Side-chain swaps in a minibinder designed against Immunity protein 68

The target was Immunity protein 68 from Paenibacillus, or possibly one domain of it: MFEIKYRIIVDESHWKKMNLEQIEKEGGIEGFFQLNLHSVDYGYCHDRELAEGEEGFDIISTWLSNLLEVCLLIDDTKYVAIKDTESYNTWLEFISADNDLLVSVIQSDSFISEYVITKPLENRVYPEWRDITVKREEFIEEVIINTKKFISDLAQINPFISMSQRLVQLQSMLEKVSQ

The starting design was a helical minibinder of 94 residues: MSPEERRAKRILRKSLRALRKSSGPEEALELVKEAAELVMRSIVERLAEEAGVEVGKALEYVDRVFEREEVEEFLEAVERARSWEEVEELARRL

The two are predicted to dock like this:
Amino acid sequence: MFEIKYRIIVDESHWKKMNLEQIEKEGGIEGFFQLNLHSVDYGYCHDRELAEGEEGFDIISTWLSNLLEVCLLIDDTKYVAIKDTESYNTWLEFISADNDLLVSVIQSDSFISEYVITKPLENRVYPEWRDITVKREEFIEEVIINTKKFISDLAQINPFISMSQRLVQLQSMLEKVSQ
Amino acid sequence: MSPEERRAKRILRKSLRALRKSSGPEEALELVKEAAELVMRSIVERLAEEAGVEVGKALEYVDRVFEREEVEEFLEAVERARSWEEVEELARRL
């Protein structure tokens, strides 16, 4: 089982009023983002009422973009690691094995400017779970479904968000993965 | 607040939650008291490297972040914290 949970945490009254130029100047879409793989998880997402001033820890659009890149690259490269961009040094490692993906949490202090890499980090360590098996087709489908839902959620807040460069690129990747 | 400072605070909050998940509340509290300033400095240095900022300019940026009243108050309050829940609340307000 591979499951994505996210919760958009933005000031909706502010975002509803922005035009496209203002949206382009904003960062990504903030919130909670969590991956669930059988009995283990990475990240954080809760359903209870937000505390006053509670903020998200993740950029949801970046996570979905990087997971779509895993979908695009994994069959050719057999190895993809994506950085948790809102962490100090943590990555998720994906290894193709037949019809499965082996997923691991890794840490490395090596500086790498890219957030998606196809060659293993040399000095990586495994601080948590390692080689959790998920079905490749289930992974790809879950990423597609959640990316579609995410785009729909944002359009309900402000249709101009879908016209931004960030979301146009996300839609382009989604189309490629869906072919 | 600059985009880099906002991101540094997100990374800190996320790192604290990861530490609590991997450690019990007493051990997590002791670790964060010993490492809070070092973690903040390391986060800012990594962000400067990602931006391609020269080492000298990166060090000035790190020093300026730690001179900010809100960061200093956070670090001092962490030193006085008596429970992990207090650290989480402090981080939420940072």

The site was built largely from target strands and loops. The binder's first helix presented arginines and lysines to the target's acidic Glu30, Asp41, Glu55, Asp58, Asp84 and Glu86, and also lay against its aromatic Tyr44 and Phe57. The second helix faced the target's Tyr88 and Phe111, near its Lys83, while Arg92 of the fifth helix touched the target's Glu54.

All structures and effects described here came from a structure prediction model and may not reflect real binding. Each variant was built from, and compared with, the best design so far, called the reference, which was initially the starting design.

The I11G/I43E variant was predicted to have a far looser hold on the target than the reference. Ile11, in the binder's first helix, had rested against the target's Glu86, Ser87 and Tyr88, and Ile43, in the second, had only grazed that tyrosine. The variant could not be placed reliably, so its contacts were unknown. Glycine removes a packing side chain and favors helices poorly, while glutamate puts a charge where a hydrocarbon had been. Either could have been responsible.

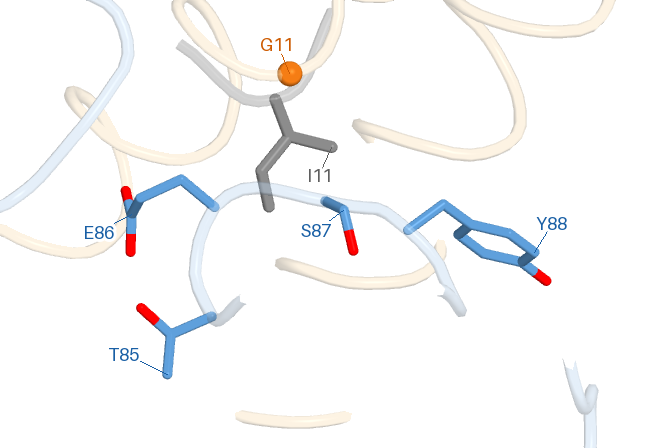
I11G laid onto the reference pose near target residues Thr85 to Tyr88, with the old side chain gray, the new one orange and the target's residues blue. In every panel, a dashed line is a polar contact in that particular model; only those that persist from model to model count as bonds in the text.

With I11G/D63K, the binder was expected to hold the target much less firmly, and again no dependable pose emerged. Asp63, in the binder's third helix, had made no lasting contact with the target. The swap common to both variants was I11G, which suggested that the packing of Ile11 or its support of the helix mattered, although the glycine was never tested alone.

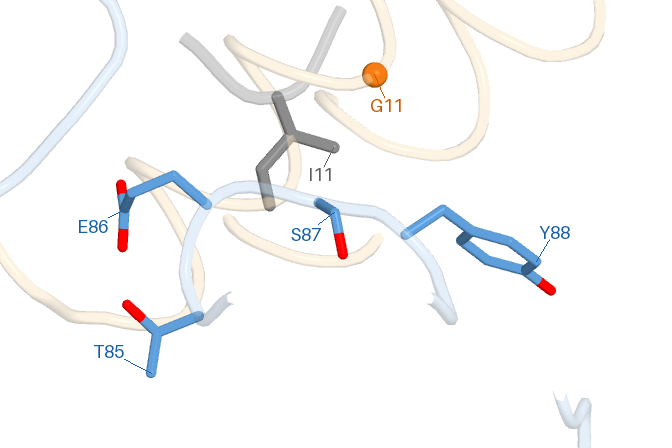
I11G laid onto the reference pose beside the target's Thr85, Glu86, Ser87 and Tyr88.

Relative to the reference, R10Q/K14R/S42D/E50N sharply lowered predicted affinity. The binder's Arg10 had formed salt bridges with the target's Glu30 and Glu86, and its Lys14 with Asp58 and Asp84. On the second helix, Ser42 had touched the target's Tyr88, while Glu50 had lain against Phe111 and hydrogen-bonded to Tyr115. Glutamine cannot form a salt bridge, arginine keeps lysine's charge in a bulkier shape, and aspartate adds negative charge near an acidic surface. With no trustworthy pose and several contacts altered together, the loss could not be assigned to one swap.

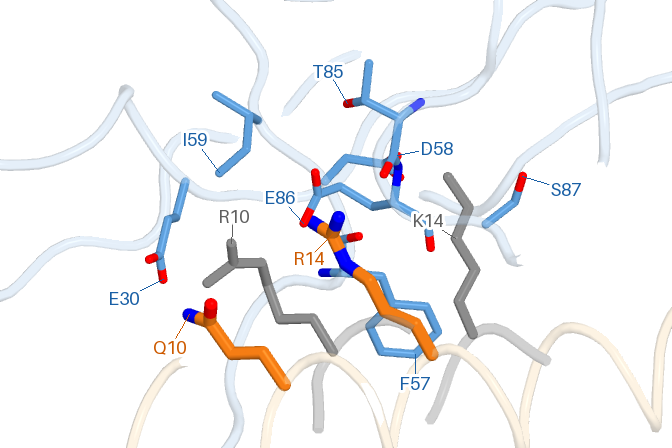
K14R and R10Q laid onto the reference pose among target residues including Glu30, Phe57, Asp58 and Glu86.

When E5Q/K9R/A18S/E89R was introduced, modelled binding was greatly improved, and this variant became the reference. None of these binder positions, three in the first helix and one in the fifth, touched the target steadily before or after. Elsewhere, the binder's Arg6 gained a salt bridge with the target's Glu55, and its Arg92 came to rest against Gly53. The swaps made the binder more positive, which may have suited the acidic site, or they may have subtly adjusted its helices. No single swap could be credited.

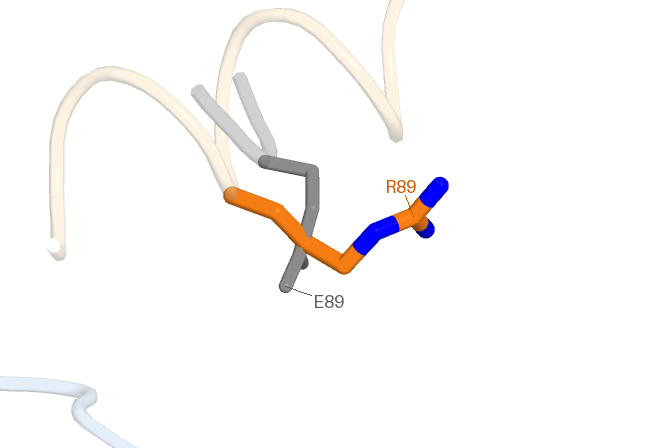
E89R, with no target residue near enough to be drawn.

The computed outcome of E50R was a large loss in engagement of the target. In the new reference, the binder's Glu50 formed a salt bridge with the target's Lys83 and lay against Phe111. Arginine kept the contact with the ring but placed a positive charge beside the lysine, so an attraction probably became a repulsion. The binder's Arg7 and Ile11 also lost packing against the target's Glu86 and Tyr88, respectively. Even on a mostly acidic site, the local charge partner had to be considered.

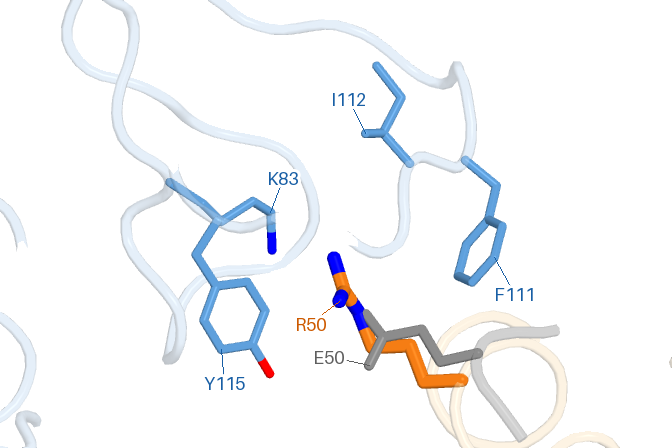
E50R with the target's Lys83, Phe111, Ile112 and Tyr115.

R17P appeared severely detrimental to predicted binding. Arg17, in the binder's first helix, had laid its long side chain against the target's Tyr44 and Phe57, and the proline variant had no reliable placement. Proline cannot reach as far, and it lacks the backbone amide hydrogen needed within a helix. The result could therefore have reflected lost aromatic contacts, a distorted helix or both.

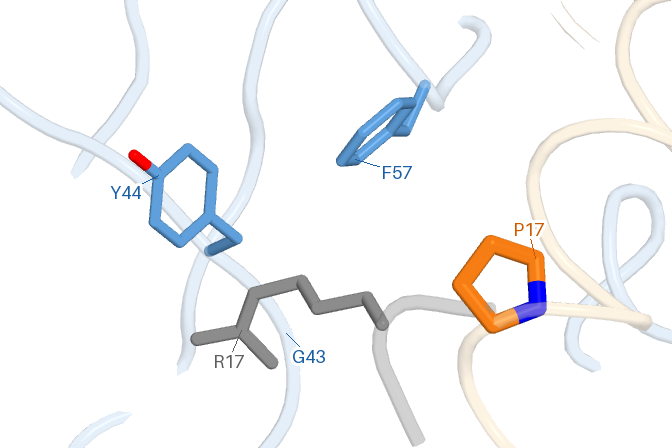
R17P near the target's Gly43, Tyr44 and Phe57.

Judged against the reference, the modelled hold of E37R/K57L was much looser. Binder positions 37 and 57, in the second and third helices, made no steady contact with the target in either design, so contacts did not explain the result. Reversing one charge and removing another might have disturbed interactions within the binder.

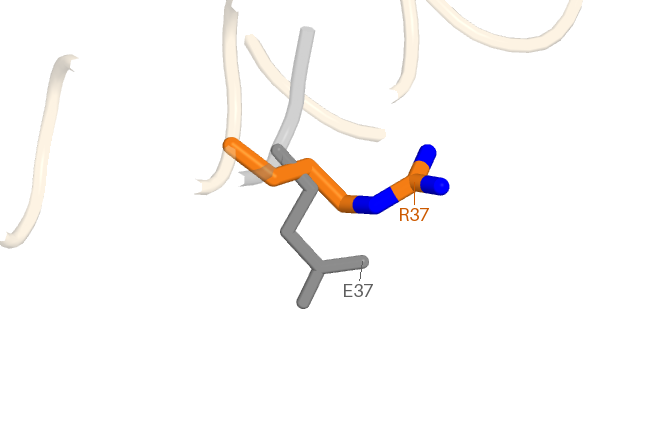
E37R, with no target residue close enough to appear.

With E50L, the binder was predicted to hold the target less firmly. Leucine still packed against the target's Phe111 but could not replace the salt bridge to Lys83, and the binder's Arg6 also lost its pairing with the target's Glu55. The loss was smaller than with arginine. This order fitted a simple electrostatic reading of position 50, in which a negative side chain attracted the lysine, a neutral one gave up that attraction and a positive one repelled it.

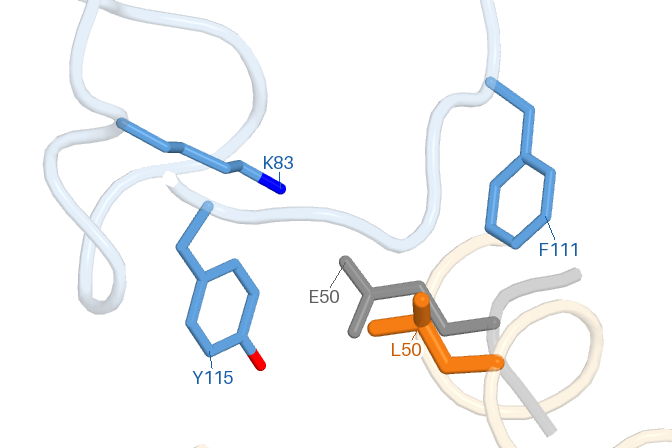
E50L beside the target's Lys83, Phe111 and Tyr115.

Taking the reference as the baseline, R20E/K57L raised expected affinity, and both swaps were carried into a new reference. Neither position 20, in the binder's first helix, nor its position 57 touched the target steadily before or after. The binder's Ile11 actually lost contact with the target's Tyr88, so the contacts offered no explanation for the gain. Because K57L had now appeared in both a loss and a gain, suspicion for the earlier loss fell on E37R. This variant was also less positive than its parent, which argued against a general rule that more positive charge was better.

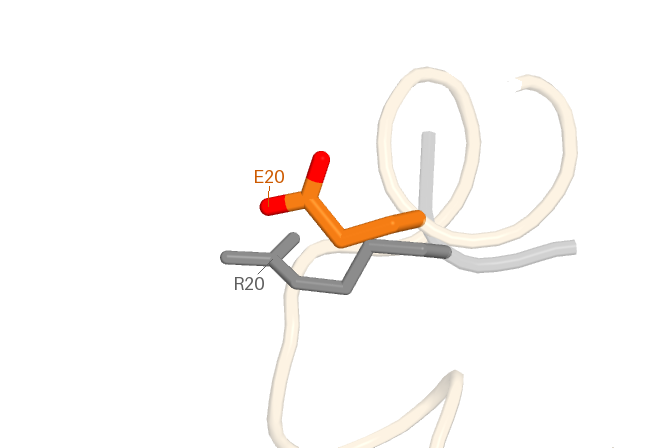
R20E, with no target residue within drawing distance.

When E20R/E30A/E37R/R89E was introduced, predicted binding was greatly weakened. None of these binder positions had a steady target contact in either design, although the binder's Arg46 lost a hydrogen bond to the backbone of the target's Asp109. The variant undid the adopted swaps at positions 20 and 89, removed a charge from the second helix and repeated E37R. That repetition added to the suspicion of Arg37 without isolating its effect.

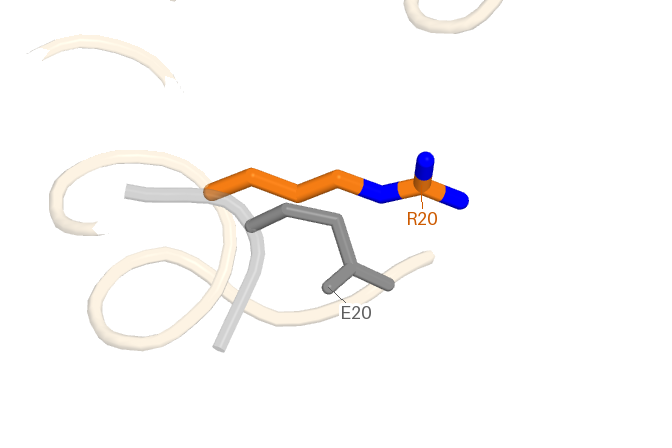
E20R, with no target residue lying near enough to be shown.

For R13G/E50P, the modelled outcome was a large loss of engagement. The binder's Arg13 had formed a salt bridge with the target's Glu55, hydrogen-bonded to the backbone of Gly56 and packed against Phe57. Glycine retained only a faint contact with that ring. Proline at position 50 still touched the target's Phe111 but gave up the bridge to Lys83. The binder's Lys14 gained packing against the target's Asp58, while Ile11 lost the target's Ser87 and Arg46 lost its bond to Asp109. Each swap removed a charge pair and put a poor helix former into a binding helix, so both probably contributed.

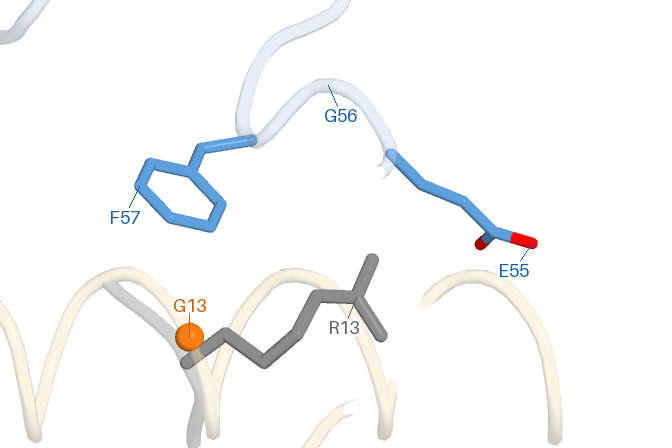
R13G beside the target's Glu55, Gly56 and Phe57.

I43M appeared strongly detrimental to computed binding. At this position in the binder's second helix, isoleucine and methionine alike only brushed the target's Tyr88, so the contacts did not account for the effect. One possibility was that the branched isoleucine supported the binder's own packing in a way that the more flexible methionine could not.

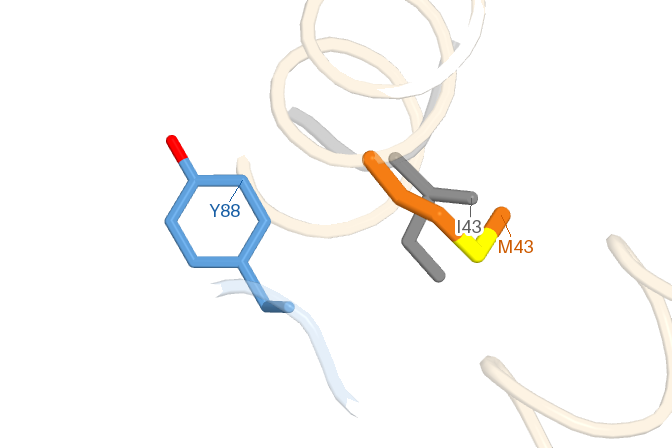
I43M next to the target's Tyr88.

Compared with the reference, E49K/R92F had a looser predicted hold. Lysine at binder position 49 lay against the target's Phe111, as glutamate had. The binder's Arg92 had hydrogen-bonded to the backbone of the target's Glu52 and packed against Gly53 and Glu54. Phenylalanine kept Glu54 and reached Phe57, but its side chain could not donate a hydrogen bond. Elsewhere, the binder's Ile11 regained the target's Tyr88, and Arg13 lost its bond to the target's Gly56. The new aromatic contact may have been poor compensation for the lost polar ones, though the two swaps were not separated.

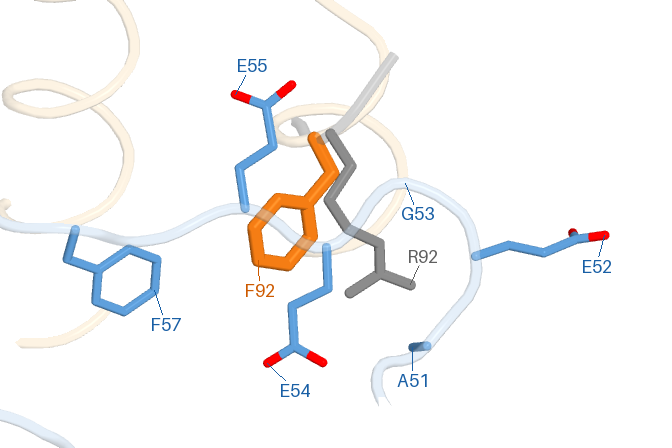
R92F with target residues Ala51 to Glu55 and Phe57.

With R46Y, the binder was expected to hold the target more firmly, and this variant became the reference. Arg46, in the binder's second helix, had packed against the target's Tyr88 and hydrogen-bonded to the backbone of Asp109, but it had also held a positive charge close to Lys83. Tyrosine gave up the hydrogen bond and packed against the target's Tyr88, Asn89 and Phe111, while the binder's Lys14 gained packing against the target's Asp58. The gain belonged to this single swap, probably because a neutral ring both relieved repulsion and fitted the aromatic patch.

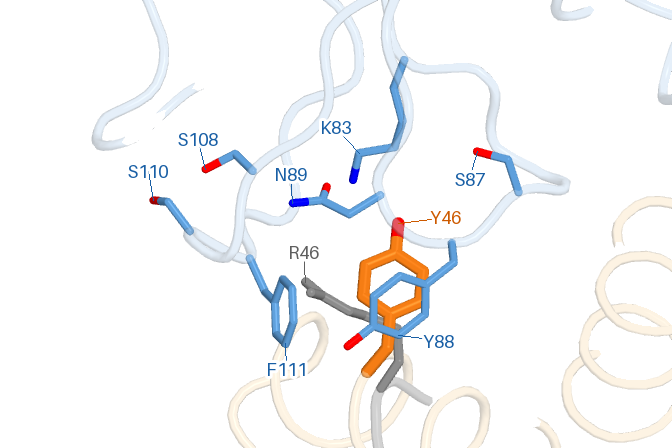
R46Y among target residues including Lys83, Tyr88, Asn89 and Phe111.

Against that reference, E49R kept predicted affinity at about the baseline and was not adopted. Arginine at binder position 49 packed against the target's Phe111, just as glutamate and lysine had, suggesting that this contact depended little on charge. That tolerance pointed toward R92F as the likelier cause of the loss with E49K/R92F, although both the residue and the reference differed here.

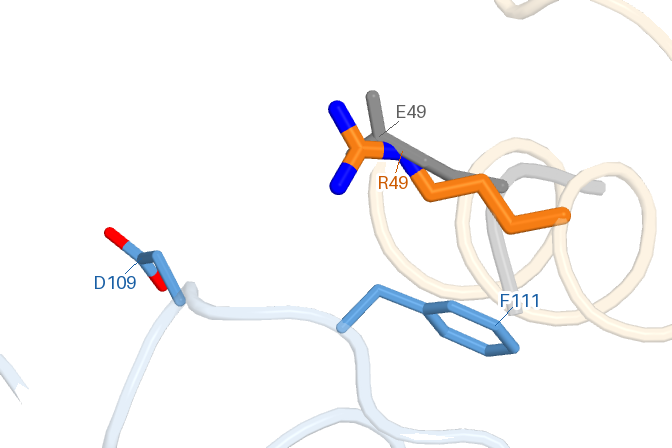
E49R near the target's Asp109 and Phe111.

The best design overall carried E5Q/K9R/A18S/R20E/R46Y/K57L/E89R. It had a confidently modelled interface and was predicted to bind far better than the starting design.

Its sequence was: MSPEQRRARRILRKSLRSLEKSSGPEEALELVKEAAELVMRSIVEYLAEEAGVEVGLALEYVDRVFEREEVEEFLEAVERARSWEEVERLARRL

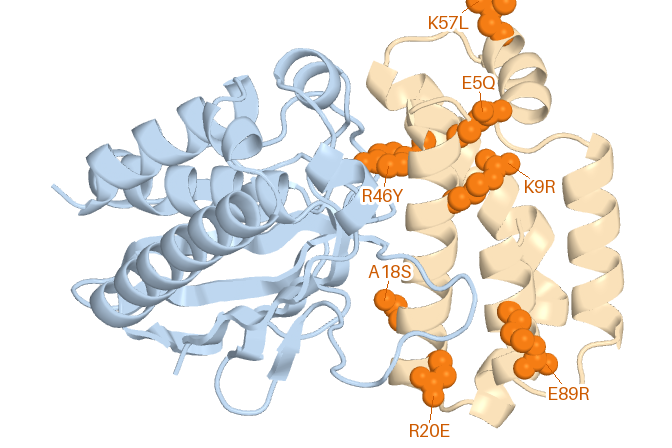
The final complex, with the target pale blue, the binder pale orange and the side chains that differ from the start shown as orange spheres.

Taken together, the predictions favored an unbroken first helix with long, positive side chains facing the target's acids. The binder's Arg7 paired with the target's Glu86, Arg10 with Glu30 and Glu86, Arg13 with Glu55, Lys14 with Asp58 and Asp84, and Lys21 with Asp41, although none of these pairs was tested alone. The binder's Ile11 supplied packing against the target's Glu86 and Ser87, and Arg17 against Tyr44 and Phe57. At binder position 92, a hydrogen-bond donor appeared to suit the target loop at Glu52.

On the second helix, the predictions favored a neutral aromatic residue at position 46 against the target's Tyr88 and Phe111, glutamate at 50 opposite its Lys83, and isoleucine at 43, while position 49 accepted either charge. They disfavored glycine or proline in the binding helices, positive charge at 46 or 50 and, less certainly, arginine at 37. Swaps away from the interface also shifted predicted binding substantially in both directions, so such positions could not be assumed free to vary.